# A minibinder at the tryptophan face of an anti-sigma B factor antagonist

A tryptophan, the only one in the target sequence, sat on a strand of the binding site, with small hydrophobic residues and an aspartate on other strands of the same face. The target was the anti-sigma B factor antagonist from Nonomuraea, and the binder was a helical miniprotein of 64 residues.

Target sequence: MEERGQGQKDGLAIGMWHSDVCPVIGLQGELQAATIGDFFDQMGRVLADRPDVVVVDLSRVAFCDFDGVSALAGADRRARQLGARLVLAGAQGRCAQILHRTGLDRILRPLPIEAQAATTMPA

Starting binder: MSKFEKYIAPASPKTRKVMREIHDIGKNGGTAEEVLKLVEKHNSPQVRVAAAVALLAILKREQQ

Predicted starting complex, target first:
């Protein structure tokens, strides 16, 4: 069936690292309307294991728009309904800027935030 | 061979070394201050990801 050009140019690659303390979902590429479905699918699989915390690694996200930020917020809401918390890590560039402007960085801030926010200054 | 090593493989050798140090601190009973010192010295997005995981490990250990 036809998909949105497979999203090859606007795609999102997703990696997983199951550390001893939490799953880590690594995102690479673009987080936007065309790619959030793949993110939700992976998040659903991760949340099925009922973790306490999920780390979302944003260090390789080159592009994120309001649809992408909305997807992160929705994933956090779903995670909390299942007893989990999302921690957003490694955001940079425009992704970090949008998270800050929407206030989502305040809601999903890493714990304990002193360790990340205080030492890395600008995004 | 570990899953961690596979996950960090795309990073540069220098960045991987810092990520390993941070990872070891989280696994081996180190402190948040030790993690923060390494993040301060090597300020990259990937190092911050390793730091987040290590800090969660430290926090979980302190809650027990």
């Amino acid at each position: 069936m036809e998909e949105r050009g497979q999203g090859q140019k606007d795609g999102l690659a997703i990696g997983m690292w199951h550390s001893d303390v939490c799953p880590v979902i690594g995102l690479q590429g673009e987080l936007q309307a065309a790619t959030i479905g793949d993110f939700f699918d992976q998040m659903g699989r991760v949340l099925a294991d009922r973790p306490d915390v999920v780390v979302v690694d944003l260090s390789r996200v080159a592009f994120c728009d309001f649809d992408g930020v909305s997807a992160l917020a929705g994933a956090d809401r779903r995670a909390r309904q299942l007893g989990a918390r999302l921690v957003l890590a490694g955001a940079q560039g425009r992704c970090a800027q949008i998270l800050h402007r929407t206030g989502l960085d305040r809601i999903l801030r890493p714990l304990p935030i002193e360790a990340q926010a205080a030492t890395t200054m600008p995004a | 061979m570990s899953k961690f090593e596979k996950y960090i493989a795309p990073a540069s050798p220098k960045t991987r070394k810092v990520m390993r140090e941070i990872h070891d601190i989280g696994k081996n009973g180190g402190t948040a201050e030790e993690v923060l010192k390494l993040v301060e010295k090597h300020n990259s997005p990937q190092v911050r990801v390793a730091a987040a995981v290590a800090l969660l490990a430290i926090l979980k250990r302190e809650q027990q």

Every structure and every effect on binding described here came from computation, and none was measured.

In the starting model, binder F4, Y7, H23 and V53 gathered around target W17, while binder helix 4 ran across the strands and adjoining loops. Each candidate was built from the best design so far, called the reference, and compared with it.

## The W17 strand and the loops along helix 4

Candidate 1 combined L56->M and A57->F in helix 4. Binder L56 had only grazed target C22, V53 and V55, and binder A57 had rested on target V21. Against the reference, predicted binding came out worse. The methionine packed against target V21, C22, V53 and P110, and the phenylalanine against D20 and V21, but binder Y7 lost its packing on target M16 and G26. The added bulk may have shifted the binder at the expense of helix 1. Neither replacement was kept.

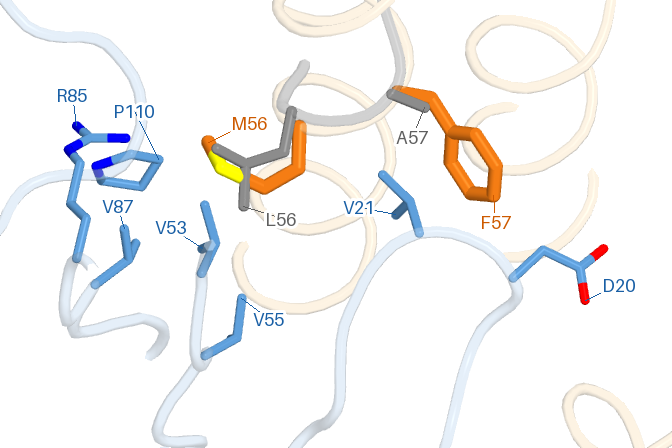
L56->M and A57->F, with old side chains in gray, new ones in orange and target residues, including D20, V21, V53 and P110, in blue. These views use one predicted model apiece and draw its polar contacts as dashes; the discussion ignores those that don't recur across predictions.

Candidate 2 carried K3->E in helix 1, where the lysine had made only glancing contact with target W17. This binder was predicted to outperform the reference by a wide margin. The glutamate lay against target W17 and H18 and hydrogen-bonded to both the backbone and the side chain of H18. Binder K60 also settled onto target V21. A carboxylate can accept hydrogen bonds that a lysine side chain cannot, which probably helped fasten helix 1 to the strand. This candidate became the reference.

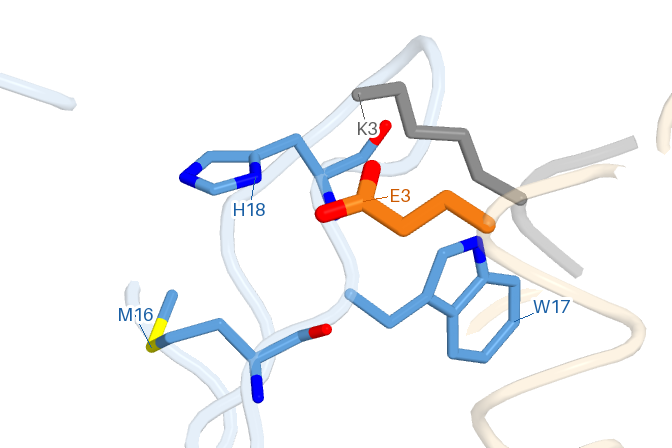
K3->E beside target M16, W17 and H18.

Candidate 3 made the replacement Q46->P near the start of helix 4, where the glutamine had brushed target S59 and R60. Its computed effect was to leave binding about as it was. The proline kept a faint contact with S59. Proline is often tolerated in the first turn of a helix, and there was apparently little contact to lose. The reference kept Q46.

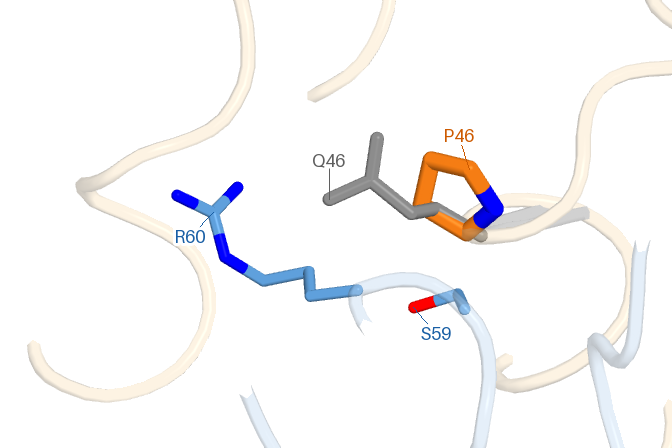
Q46->P next to target S59 and R60.

Candidate 4 paired P45->G with A51->K, both in helix 4. Binder P45 had packed against target S59, G90 and Q92, whereas A51 had no lasting target contact. The predicted verdict was stabilizing for binding. The backbone of G45 hydrogen-bonded to target Q92, and K51 formed a salt bridge with target E114. Glycine offers a backbone NH that proline lacks, and lysine has the length and charge to reach a glutamate, so either or both could have supplied the gain. Both joined E3 in the new reference.

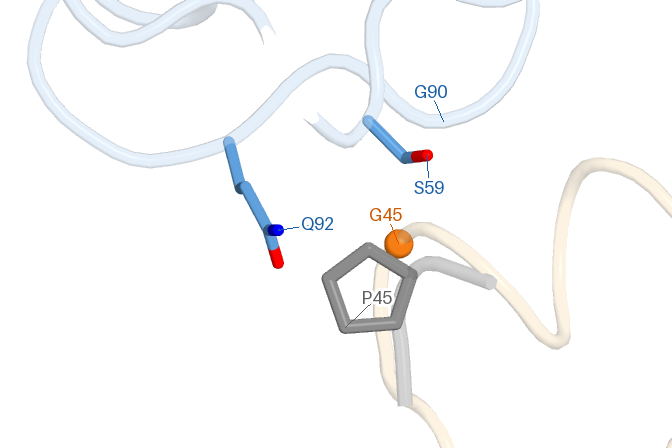
P45->G with target S59, G90 and Q92.

## Helix 3 and the target helix

Candidate 5 introduced L36->F in helix 3, where the leucine had leaned on target E114. Set against the reference, the prediction was far worse. The binder could no longer be placed reliably on the target, so no new contacts could be read. The rigid ring may have been too large for the space beside the target helix, or may have disturbed the binder's own packing.

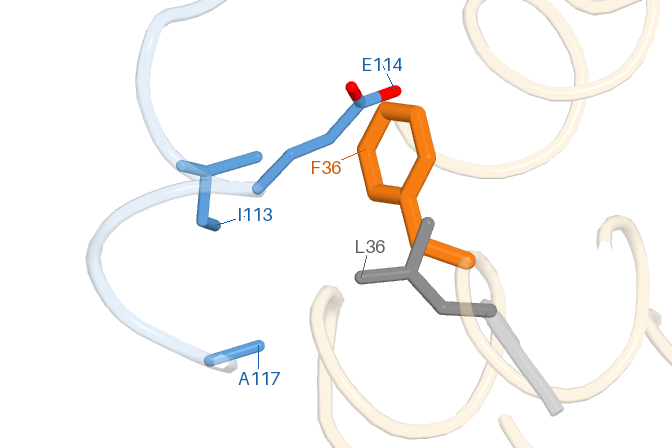
L36->F laid onto the earlier design's pose, near target I113, E114 and A117.

Candidate 6 tried E33->S in the same helix, at a glutamate that had scarcely reached target A117. The binder was predicted to underperform the reference badly, and no dependable complex emerged. So slight a contact did not explain so large a loss.

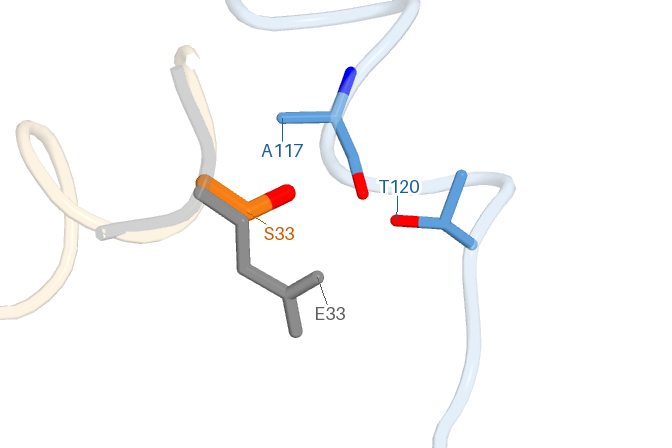
E33->S overlaid on the earlier design's pose, with target A117 and T120.

Candidate 7 returned to that glutamate, still at the fringe of target A117, with E33->Q. The modelled effect was to weaken binding severely, again leaving the binder's position uncertain. Glutamine keeps nearly the shape of glutamate, and it shared with serine the loss of negative charge. That charge may therefore have mattered, perhaps within the binder itself, although the contacts did not show how. E33 and L36 both stayed.

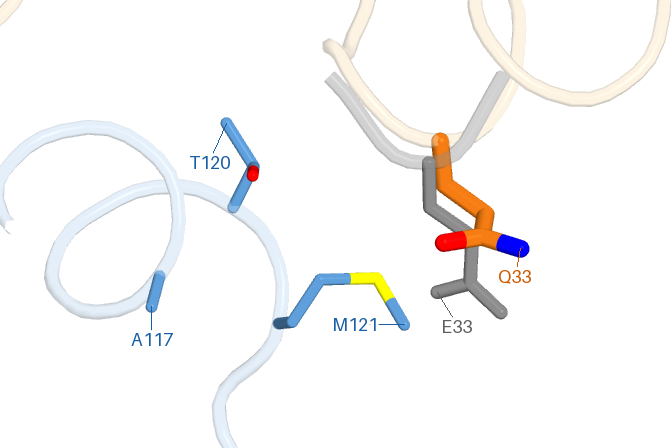
E33->Q near target A117, T120 and M121.

## The strand face under helices 1 and 4

Candidate 8 combined E3->Q and Y7->H. Binder E3 had packed against target W17 and H18 and hydrogen-bonded to the latter, while Y7 had covered target M16, W17 and G26 and hydrogen-bonded to D57. The pair was computed to be destabilizing for binding. Q3 retained the W17 contact and the bond to the H18 backbone but let go of the H18 side chain. H7 packed against and hydrogen-bonded to W17 alone.

Elsewhere, binder H23 and V53 came off target W17 and binder R48 stopped packing on target G90, though binder L55 gained target L111. The shorter ring probably could not span the strands to D57, but the loss could not be assigned to either replacement alone.

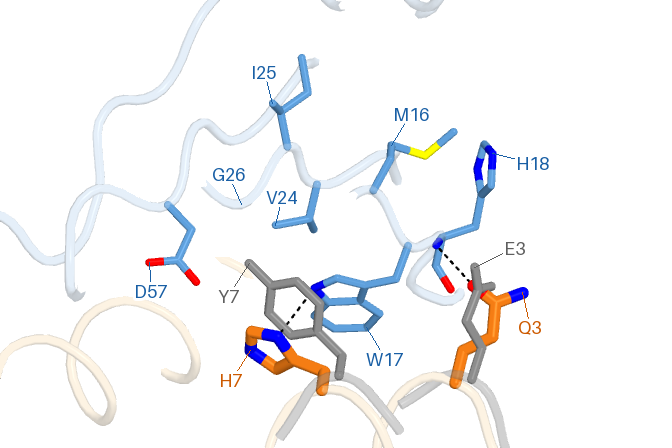
Y7->H and E3->Q among target residues including M16, W17, H18, G26 and D57.

Candidate 9 carried L56->A. In the current reference, this leucine sat against target V53 and L111. Predicted binding came out far worse. The alanine only skimmed target V21, C22, V53 and L111. Binder A52 picked up target V55, but binder E3 lost its packing and side-chain hydrogen bond with target H18, and binder Y7 lost target M16. A methyl group likely left this hydrophobic patch underfilled, with effects that reached helix 1.

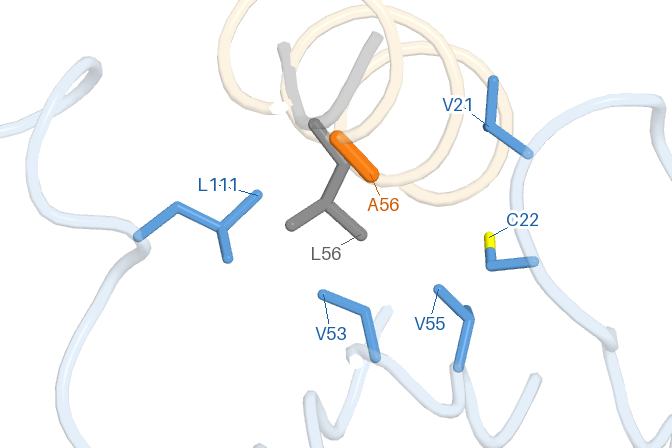
L56->A facing target V21, C22, V53, V55 and L111.

Candidate 10 joined G45->S to V49->D. The backbone of binder G45 had bonded to target Q92, and V49 had rested on target D57 and A89. This binder was expected to fall far short of the reference, and it found no credible placement. An aspartate at position 49 would put a partly buried negative charge beside target D57, a plausible cause, although the serine may also have contributed.

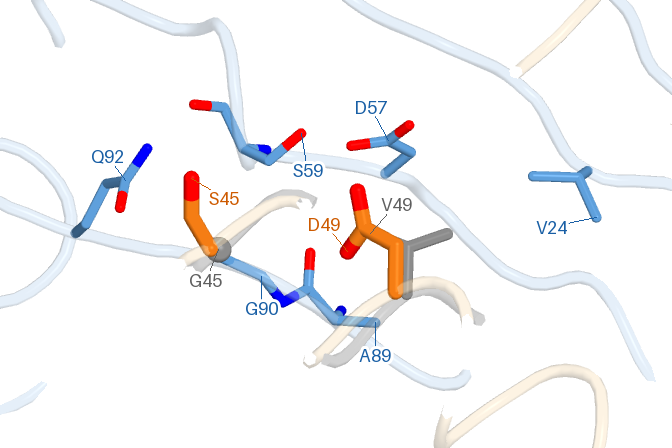
V49->D and G45->S laid onto the earlier design's pose, with target residues including D57, A89 and Q92.

## The end of helix 4

Candidate 11 made the replacement K60->Y, at a lysine that by then only lightly touched target D20 and V21. Its predicted effect was to weaken binding greatly. No trustworthy bound arrangement remained. Losing a positive charge near target D20, or adding a ring beside that loop, might have been responsible, but the sparse contacts left the cause open.

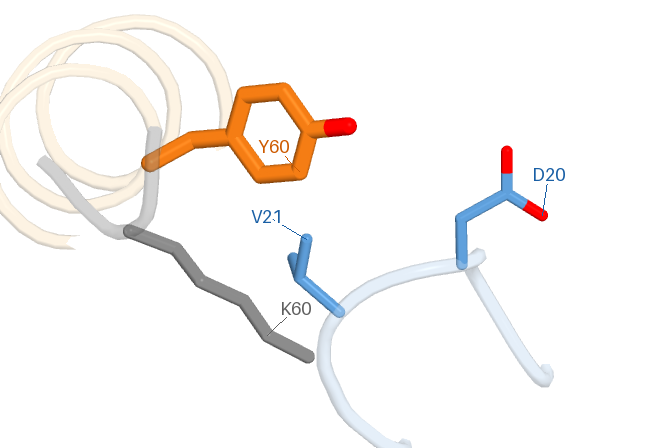
K60->Y superimposed on the earlier design's pose, beside target D20 and V21.

Candidate 12 tried E62->Q, where the glutamate had just reached target I113. The computed verdict was neutral for binding. The glutamine brushed target I113 and Q116, and binder Y7 added packing on target V24. The charge at this peripheral position seemed to matter little, and the reference kept E62.

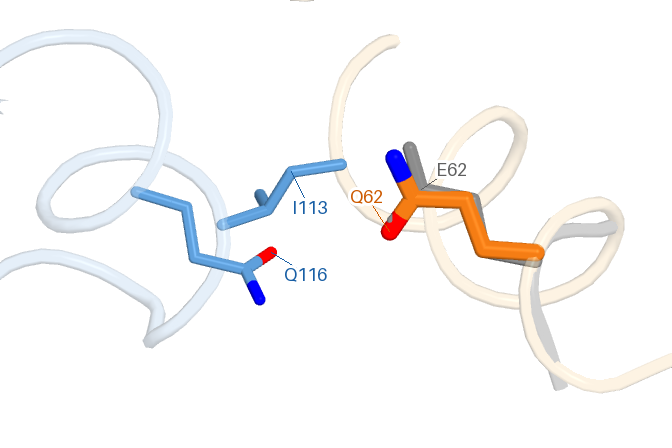
E62->Q near target I113 and Q116.

## The W17 cluster and the flanks of the site

Candidate 13 combined Y7->I with V53->S in the binder. Y7 had lain across target M16, W17 and G26 with a hydrogen bond to D57, and binder V53 had pressed on W17 from helix 4. Relative to the reference, the prediction was far worse, with no well-defined complex. Removing an aromatic ring and a hydrophobic neighbour together probably dismantled the cradle around the tryptophan, though their shares could not be separated.

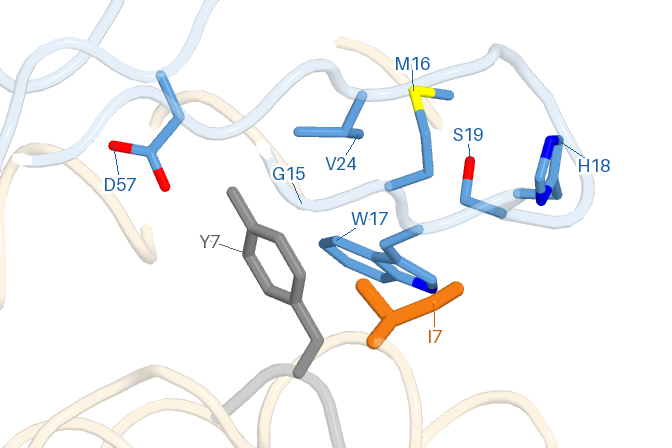
Y7->I laid onto the earlier design's pose, with target residues including M16, W17, V24 and D57.

Candidate 14 paired L36->Y with I58->T. Binder L36 had contacted target E114, and binder I58 had packed against target I113. The binder was predicted to underperform the reference heavily, and its position on the target was unresolved. The tyrosine echoed the earlier phenylalanine, suggesting that position 36 had little room for a ring. Threonine would also offer I113 less hydrophobic surface, but it was not tested alone.

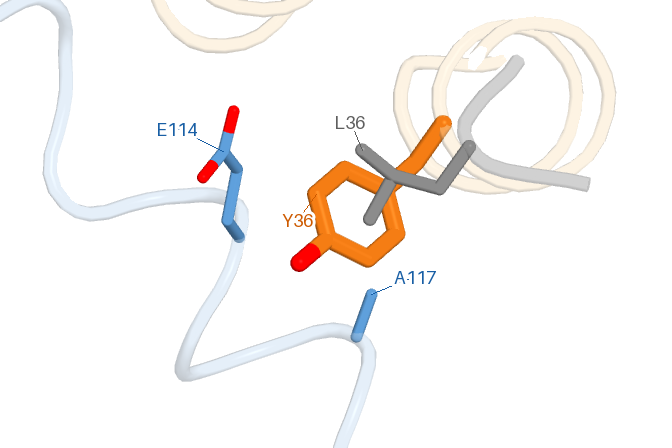
L36->Y overlaid on the earlier design's pose, next to target E114 and A117.

Candidate 15 carried Y7->S alone, replacing the side chain that had spanned target M16, W17 and G26 and bonded to D57. The modelled effect was to weaken binding sharply. The serine kept only the W17 contact. Binder E3 lost its hold on the side chain of target H18, and binder H23 separated from W17. A hydroxyl on so short a side chain was evidently no substitute. Together with the histidine and isoleucine candidates, this suggested that the site called for both the broad ring and the reach of tyrosine.

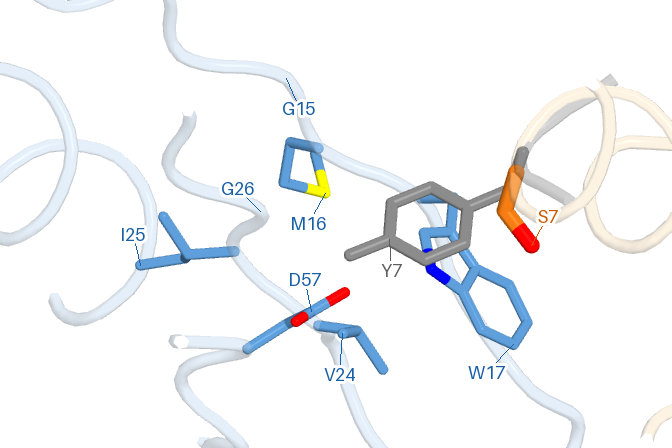
Y7->S with target residues including M16, W17, G26 and D57.

Candidate 16 introduced P10->Q in the loop after helix 1, where the proline had rested on target R60. The change was predicted to be neutral for binding. Glutamine packed against the same arginine, so this contact apparently did not depend on the proline ring. The reference kept P10.

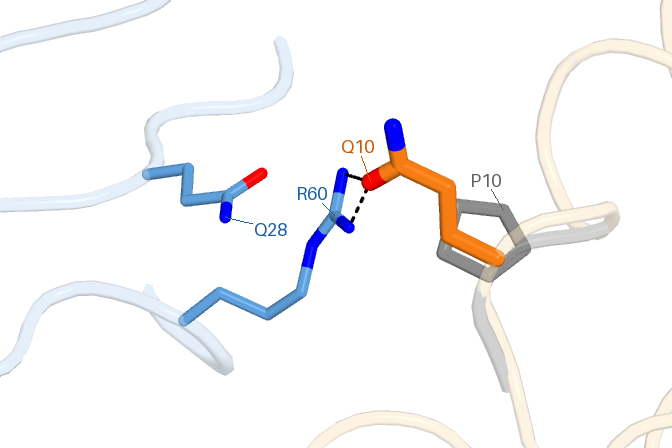
P10->Q beside target Q28 and R60.

Candidate 17 combined K60->E and E62->P. Binder K60 had been in marginal contact with target D20 and V21, and binder E62 with target I113. Predicted binding came out far worse than for the reference, and the binder had no reliable placement. Glutamate may have been repelled by target D20, and like the earlier tyrosine it removed a positive charge. Proline may have broken the end of helix 4, where glutamine had been tolerated. Neither explanation was isolated.

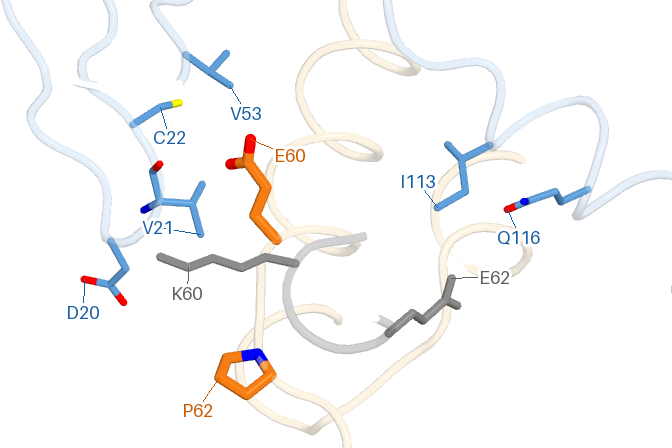
K60->E and E62->P laid onto the earlier design's pose, with target residues including D20, V21 and I113.

## The whole interface

The best design was candidate 4, which carried K3->E, P45->G and A51->K. It was predicted to bind far better than the start, and its interface was modelled with confidence.

Final binder: MSEFEKYIAPASPKTRKVMREIHDIGKNGGTAEEVLKLVEKHNSGQVRVAKAVALLAILKREQQ

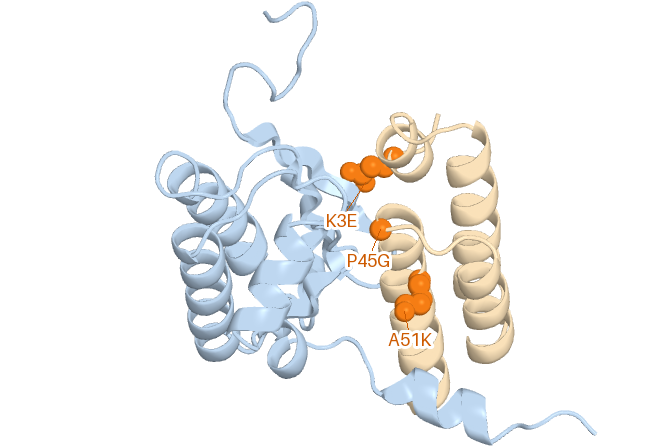
The final complex, with the target in pale blue, the binder in pale orange and the side chains that differ from the start as orange spheres.

The predictions favored a binder that surrounded target W17 with F4, Y7, H23 and V53. Tyrosine at binder position 7 also reached target D57, and glutamate at position 3 engaged both the backbone and the side chain of target H18.

Along helix 4, the favored design matched hydrophobic surfaces with moderately sized side chains: binder V49 on target A89, binder L56 on target V53 and L111, binder A57 on target V21, and binder L55, I58 and L59 on target I113. Polar links ran from binder G45 to target Q92, from binder R48 to the backbone of target A91, and from binder K51 to target E114, with G45 and K51 supported only as a pair.

The predictions disfavored shrinking binder Y7 or L56, placing an aromatic ring at position 36, and giving up the charged E33 or K60, despite their faint contacts. On the evidence of paired replacements only, they also argued against extra bulk at positions 56 and 57, an acid at 49 and proline at 62. Binder positions 10, 46 and 62 tolerated the single replacements tried, with no predicted gain.